An exposed β-strand poses an awkward chemical problem for a binder. Its backbone offers hydrogen bonds only to a partner in the right geometry, while the side chains around it mix greasy surface with polar and charged groups. The site considered here, on an RCK C-terminal domain-containing protein from Bacillota, consisted of such strands and their adjoining loops, and the binder was a nanobody. All structures and outcomes below reflect a computational model's reading of the interface rather than laboratory measurements.

Target sequence: MEDIRDCKGRLACKGNATTGFIEIAYKRCKTSTQIPIGGRLKIERDDVVTIVLRPNNSTFHVESHVQAA

Starting nanobody: QWQLVESGGGLVQAGGSLRLSCTASGFTIGDRAMAWYRQTAGNEREWVAFIDSGGTTAYAKSVKGRFTISRDNAKNTVYLQMNSLKPEDTAVYYCATADSYYGYLLFRHWGQGTPVTVSS

Folding the sequences together gives this model.
Amino acid sequence: MEDIRDCKGRLACKGNATTGFIEIAYKRCKTSTQIPIGGRLKIERDDVVTIVLRPNNSTFHVESHVQAA
Amino acid sequence: QWQLVESGGGLVQAGGSLRLSCTASGFTIGDRAMAWYRQTAGNEREWVAFIDSGGTTAYAKSVKGRFTISRDNAKNTVYLQMNSLKPEDTAVYYCATADSYYGYLLFRHWGQGTPVTVSS
């Protein structure tokens, strides 16, 4: 599982592009899911939005930005 | 210093074609992954097409067979040829390049966008 970081360098999630498995851990909560090829996951944490796209079995495509308050 | 500048957007009737260009300045695109995204009002950016440094391409399901991404490293430019346009393709189109990490690409550098309107 690879560490996927947001635009501020903080850990957004862990993922495996080959399986589509995504794990998000925050405080005492751990959320797990599997996204299909072509699928995406939006992670919002404070003012940071991170979108993880799975276009293939090899590499996630990530975009991340700070959202104005 | 790094800039990506999109051009070629405009108004076109359904069934028509447009070719978008994205020229980079301040860096060389030849060893980088490049992508096109698009965004409609009230929605998040949607990935459209991708080309890696080796020329391997990938497309979103909604555009596959109609859109073609290509690059001209000598002109430091990436293109999106859009054929058989539909009203659903109406959006602002953005060019992007990524920093590479183990297991993922982070699209960090974006152009200003070029608007495309497809009328029925």

Residues are numbered sequentially along each chain, not by an antibody scheme. In the starting complex, the nanobody's CDR3 loop paired with the backbone of target F60 and V62, while CDR2 and several framework residues touched the surrounding surface. Each mutant was made from the current lead and compared with it, beginning with this design.

The first mutant carried L105Y in CDR3, where the leucine lay against target T59 and H61 and formed backbone hydrogen bonds with F60 and V62. Predicted affinity increased greatly, and the mutant became the current lead. The tyrosine kept the backbone bonds and the T59 contact but left H61. Elsewhere, binder F107 gained a backbone bond to target S64, and binder E44 and R45 formed salt bridges with target R40 and E63, respectively. Tyrosine suits extended strands and may have helped the whole interface settle.

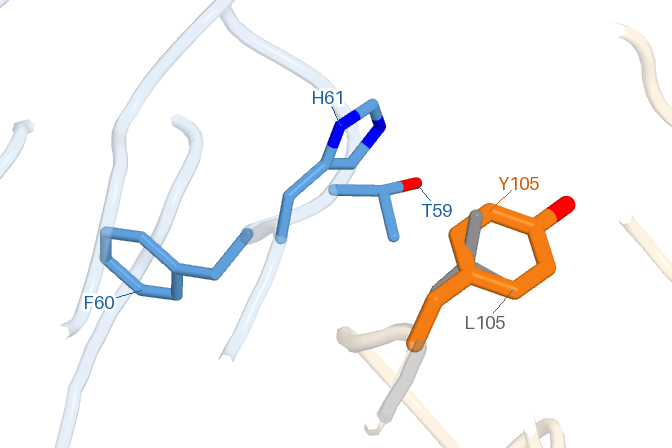
L105Y beside target T59, F60 and H61, with the old side chain gray, the new one orange and target residues blue. Each close-up shows one of several predicted models, with close polar atoms joined by dashes; some don't hold up in repeat predictions, and the text doesn't count them.

A98S+L106A changed two CDR3 residues: A98 had no consistent contact with the target, and L106 rested on target V62. The pair sharply decreased predicted affinity, and the nanobody could no longer be placed reliably. Shortening the leucine probably removed useful hydrophobic packing, although an effect of the serine could not be excluded.

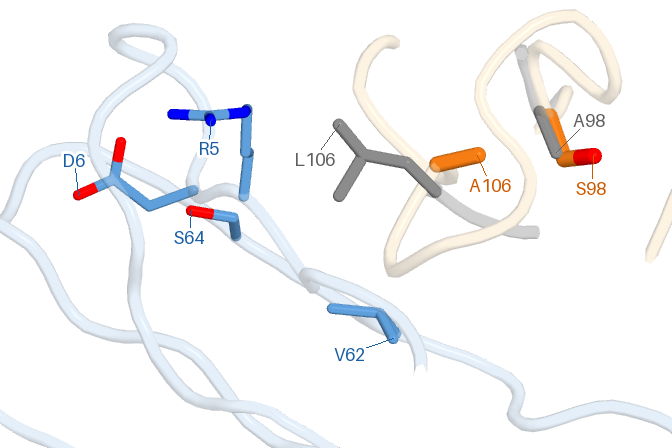
A98S+L106A on the lead's pose, with target R5, D6, V62 and S64.

G103A added a methyl group to a CDR3 glycine whose backbone bonded to that of target F60. A large decrease in predicted affinity followed, with no dependable model of the complex. Alanine can in principle make the same backbone bond, so the contacts did not explain the loss.

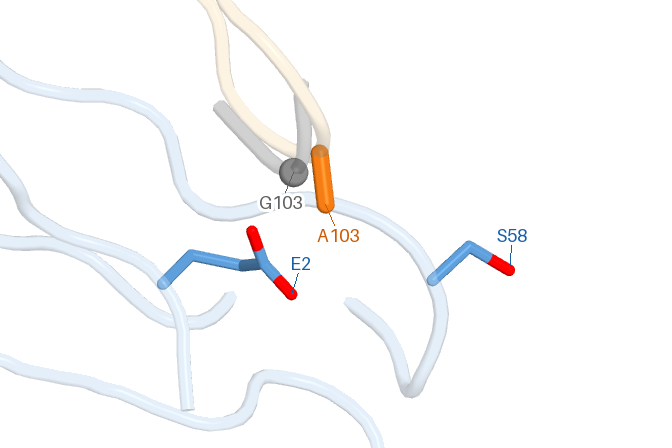
G103A on the lead's pose, near target E2 and S58.

Farther along CDR3, R108D reversed the charge of an arginine that leaned on target C7 and hydrogen-bonded to its backbone. Predicted affinity decreased. The aspartate made no lasting contact, presumably because it was too short to reach and could not donate a hydrogen bond from its side chain.

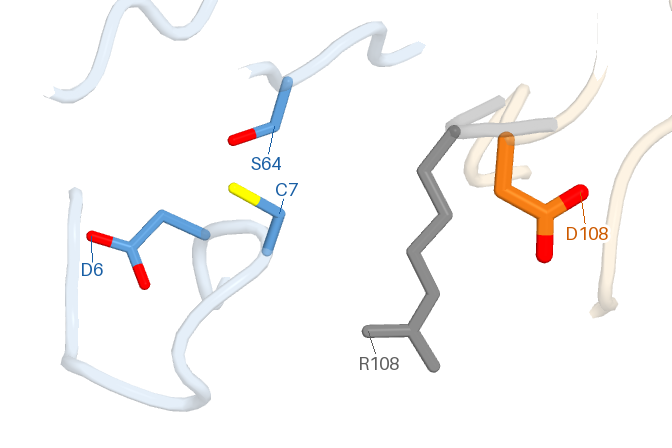
R108D with target D6, C7 and S64.

Y102S+Y105P replaced two CDR3 tyrosines, the first touching target E2, the second touching target T59 and pairing with F60 and V62. This mutant showed a steep decrease in predicted affinity and no well-defined binding mode. Proline lacks the backbone NH used in strand pairing, which made it the likelier cause, though the mutant did not separate the edits.

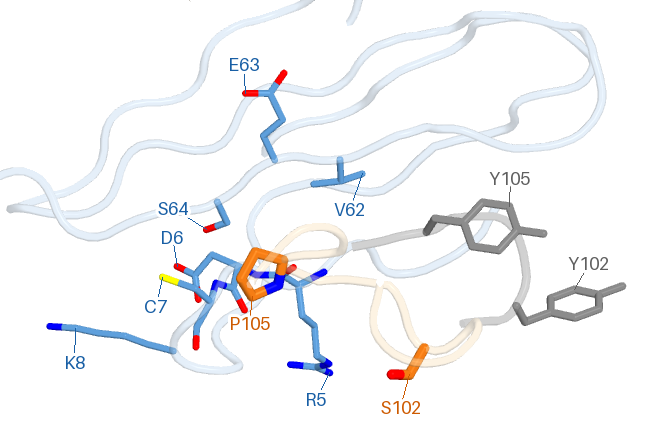
Y102S+Y105P on the lead's pose, with target R5 to K8 and V62 to S64.

In F50M+Y105N, methionine replaced the CDR2 ring that sat against target H61, and asparagine replaced the tyrosine over target T59. Predicted affinity decreased greatly, and the nanobody's position became uncertain. Two broad aromatic surfaces had gone at once, and either loss could have been responsible.

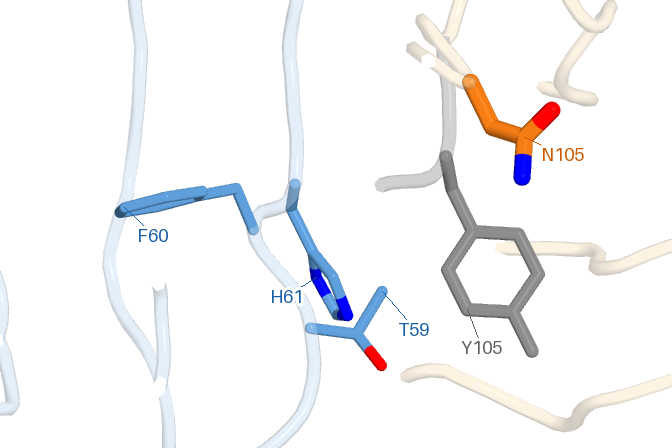
Y105N on the lead's pose, beside target T59, F60 and H61.

Y105G removed the side chain over target T59 while retaining the backbone groups that bonded to F60 and V62. The result was a large decrease in predicted affinity, without a credible bound arrangement. Backbone groups alone were apparently insufficient: glycine offers no side-chain packing, and its flexibility makes a strand costlier to order.

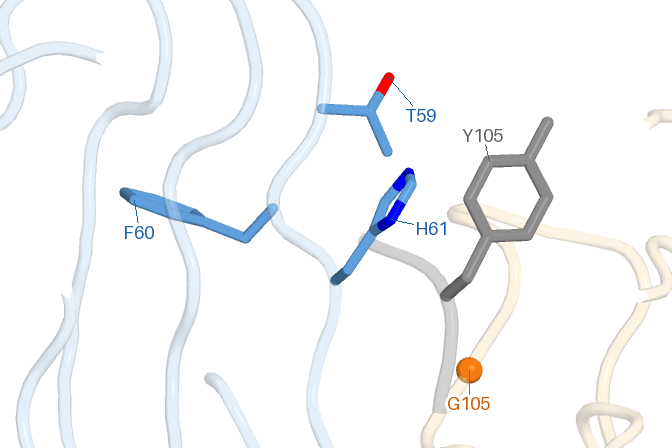
Y105G on the lead's pose, with target T59, F60 and H61.

Next door, L106F put an aromatic ring in place of the leucine touching target V62. Predicted affinity decreased sharply, and no reliable complex emerged. Since both residues are hydrophobic, the likely problem was shape, with a flat, rigid ring fitting poorly where a branched chain had sat.

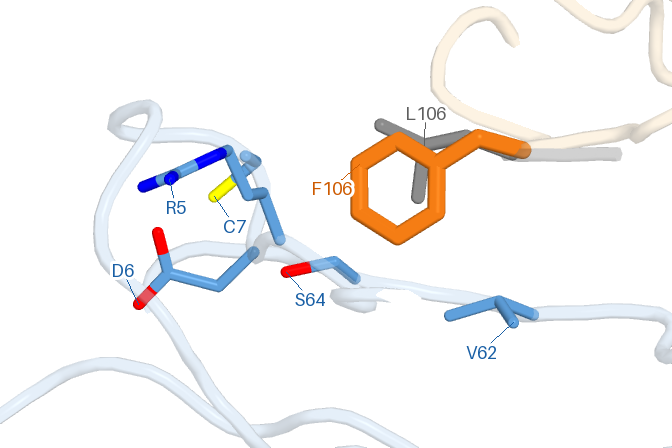
L106F on the lead's pose, among target R5, D6, C7, V62 and S64.

F107R altered the CDR3 phenylalanine that covered target H61 and made backbone bonds to V62 and S64. It greatly decreased predicted affinity and left the binding geometry unresolved. A flexible, charged side chain was probably a poor substitute for a ring that could shield the paired strands from water.

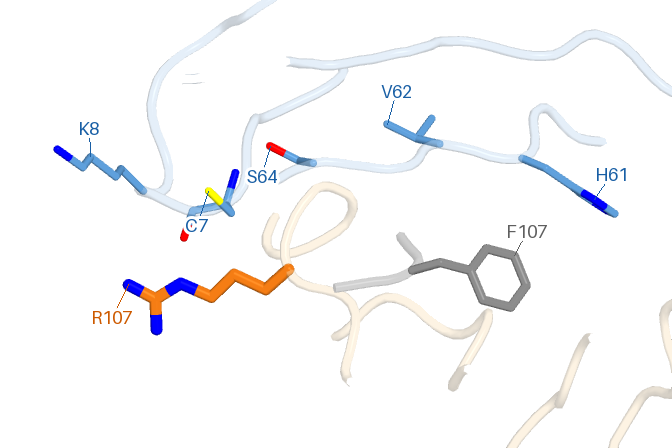
F107R on the lead's pose, with target C7, K8, H61, V62 and S64.

Back in CDR2, F50Y added a hydroxyl to the ring against target H61. Here predicted affinity decreased. The tyrosine still touched H61, but binder W47 lost target P55, and the salt bridge from binder R45 to target E63 disappeared. Accommodating the hydroxyl may have shifted the neighboring framework.

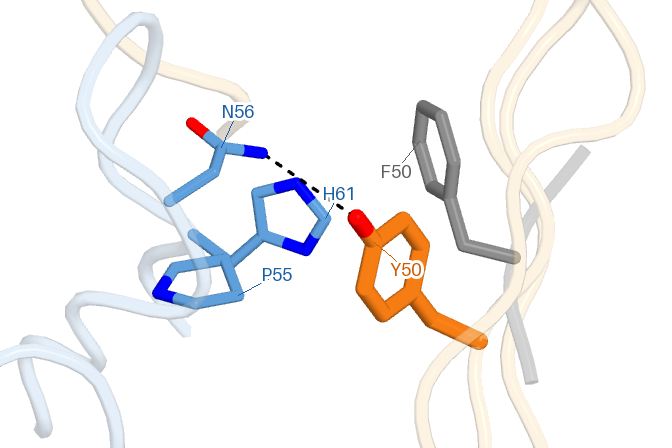
F50Y near target P55, N56 and H61.

G103H placed a bulky, polar side chain on the glycine paired with target F60. Predicted affinity was essentially unchanged, so the current lead stayed. The histidine kept that backbone bond and hydrogen-bonded to target E2, while binder Y104 gained contacts with target E2 and D3. Binder Y102 traded its packing on E2 for a backbone hydrogen bond, and the framework contacts from W47 to target P55 and R45 to target E63 were lost. Gains and losses may have cancelled. Because histidine was tolerated, simple crowding could not account for the alanine result.

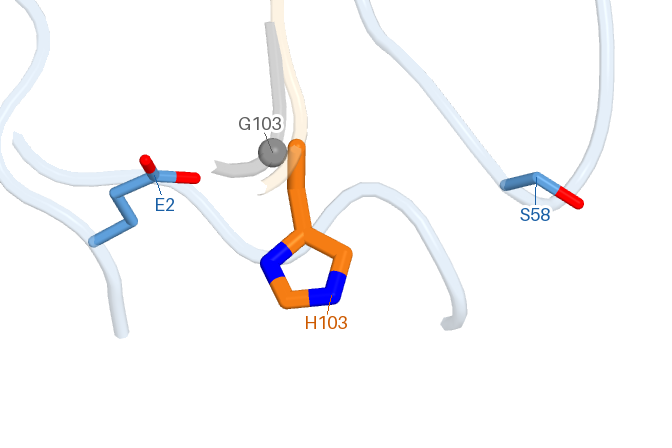
G103H with target E2 and S58.

Y104V shortened a CDR3 tyrosine that nestled among target I4, F60 and V62 and hydrogen-bonded to the backbone of R5. The decrease in predicted affinity was large. Valine touched only target E2, and although binder Y105 picked up target H61, binder F107 and R108 lost their links to target S64 and C7. The tyrosine seemed to anchor the loop by spanning two target strands, a reach that valine lacked.

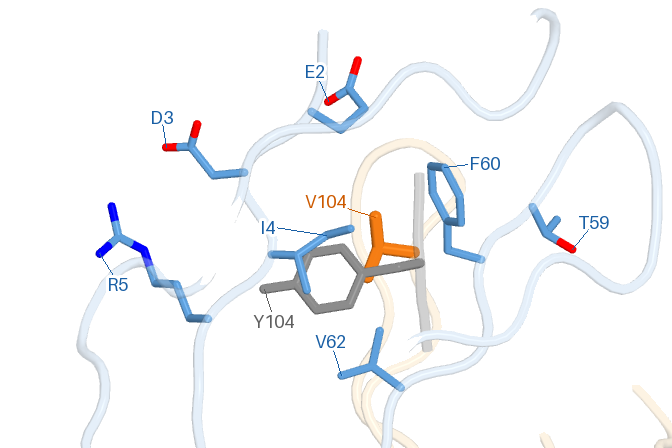
Y104V among target E2 to R5, T59, F60 and V62.

With Y105V, a β-branched residue replaced the tyrosine lying on target T59. Predicted affinity decreased. Valine preserved the backbone bonds to target F60 and V62 but touched H61 instead of T59, and binder R45 and W47 let go of target E63 and P55. Its preference for strands may have sustained the pairing that glycine could not, without reproducing the tyrosine's fit.

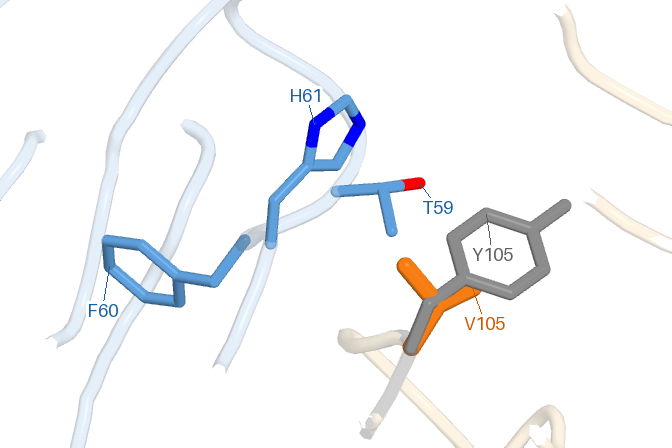
Y105V beside target T59, F60 and H61.

Y102S+R108K edited both ends of the CDR3 contact segment, where Y102 touched target E2 and R108 held target C7 through packing and a hydrogen bond. Together the edits increased predicted affinity, and both passed into the current lead. Serine hydrogen-bonded to E2, while lysine kept only the packing against C7; the bridge from binder R45 to target E63 was lost. A small hydroxyl side chain may have suited the glutamate better than a ring, but neither edit was tested alone.

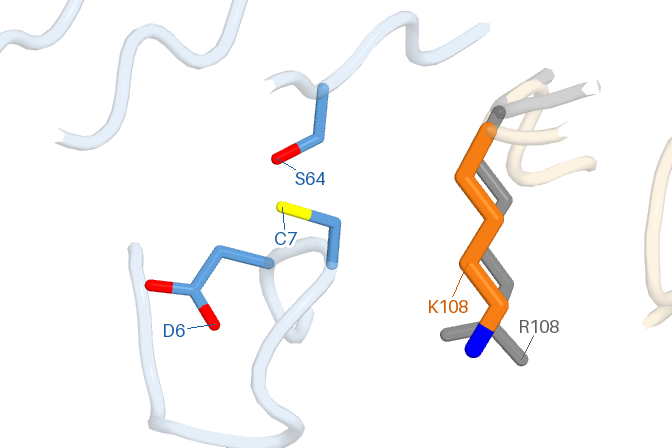
R108K near target D6, C7 and S64.

Y104N+Y105R exchanged the tyrosine among target I4, F60 and V62, and its neighbor on target T59, for more polar residues. Predicted affinity decreased steeply, and the model found no convincing placement. Losing aromatic packing at the center of the interface was a plausible cause, consistent with the single edits at both positions.

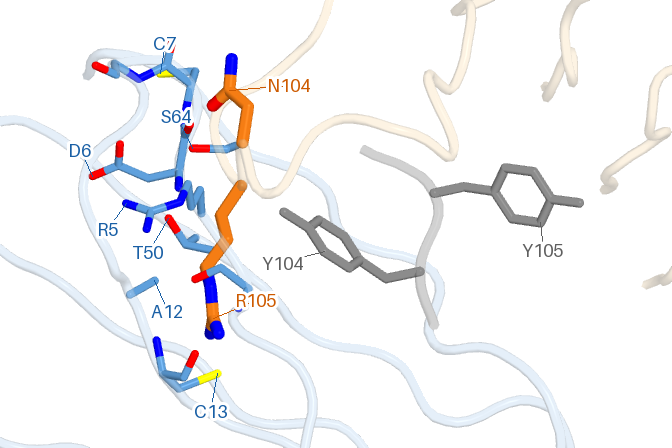
Y104N+Y105R on the lead's pose, with target residues including I4 to K8 and S64.

A58D introduced a carboxylate at a CDR2 alanine that had no regular partner on the target. An increase in predicted affinity made this mutant the current lead. The aspartate hydrogen-bonded to target N56, probably accepting from its amide, and so added a polar contact at the rim without displacing existing ones.

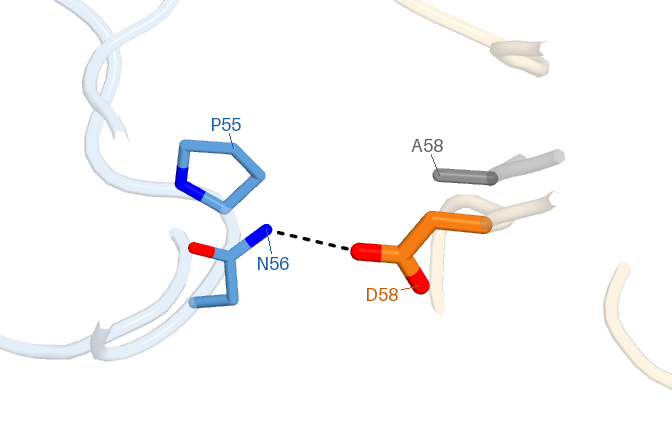
A58D beside target P55 and N56.

F50Q+Y104M replaced the CDR2 ring on target H61 and the CDR3 ring that contacted target I4, R5, F60 and V62. The combination brought a large decrease in predicted affinity and no trustworthy bound structure. Methionine is hydrophobic but cannot supply tyrosine's hydroxyl, and glutamine lacks an aromatic face, so either or both may have contributed.

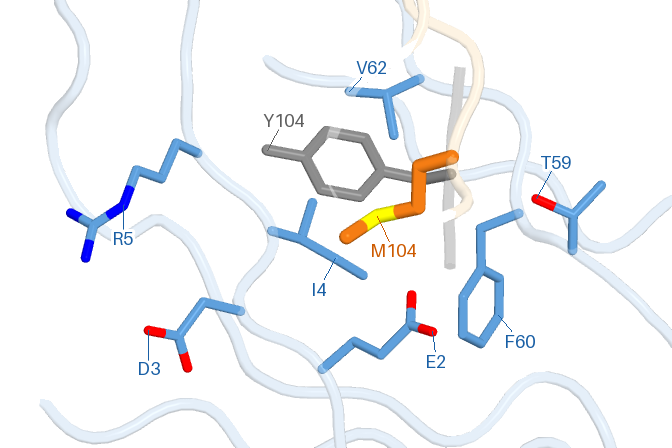
Y104M among target E2 to R5, T59, F60 and V62.

L106W substituted tryptophan for the leucine resting on target V62. Predicted affinity decreased greatly. The indole reached target D6, C7 and S64 as well as V62, and binder Y105 gained target H61, but binder Y104 lost its hydrogen bond to the backbone of target R5. The bulky ring may have disturbed that anchor, illustrating how added contacts can accompany a poorer fit.

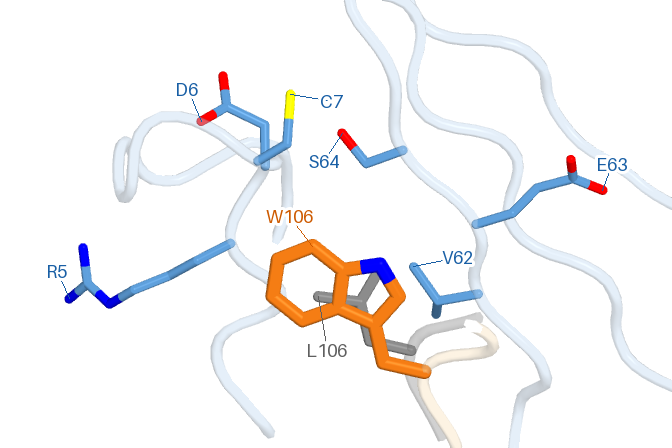
L106W with target R5 to C7 and V62 to S64.

The best design overall carried A58D+Y102S+L105Y+R108K. Its predicted affinity was far higher than that of the starting nanobody, and its interface was modelled with confidence.

Final nanobody: QWQLVESGGGLVQAGGSLRLSCTASGFTIGDRAMAWYRQTAGNEREWVAFIDSGGTTDYAKSVKGRFTISRDNAKNTVYLQMNSLKPEDTAVYYCATADSYSGYYLFKHWGQGTPVTVSS

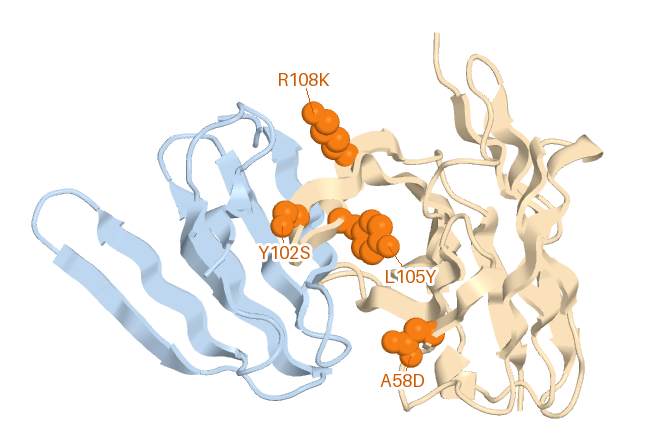
The whole final complex, with the target pale blue, the binder pale orange and side chains that differ from the start as orange spheres.

Against this target, the predictions favored a CDR3 that paired with the backbone of target F60 and V62 through binder positions 103, 105 and 107. The preferred side chains along it were tyrosine at 104, reaching the hydrophobic patch and the backbone of target R5; tyrosine at 105, over target T59; leucine at 106, against target V62; and phenylalanine at 107, on target H61. Binder F50 added aromatic packing on H61, supported by the unedited framework residues W47 and W110 and by salt bridges from binder E44 and R45.

At the rim, the predictions favored polar groups within reach of a partner: aspartate at binder position 58 for target N56, and serine at 102 together with lysine at 108 for target E2 and C7. Position 103 accepted glycine or histidine, but not alanine. They disfavored shrinking the tyrosines at 104 or 105, putting an aromatic ring at 106 or arginine at 107, adding a hydroxyl to F50, and placing aspartate at 108.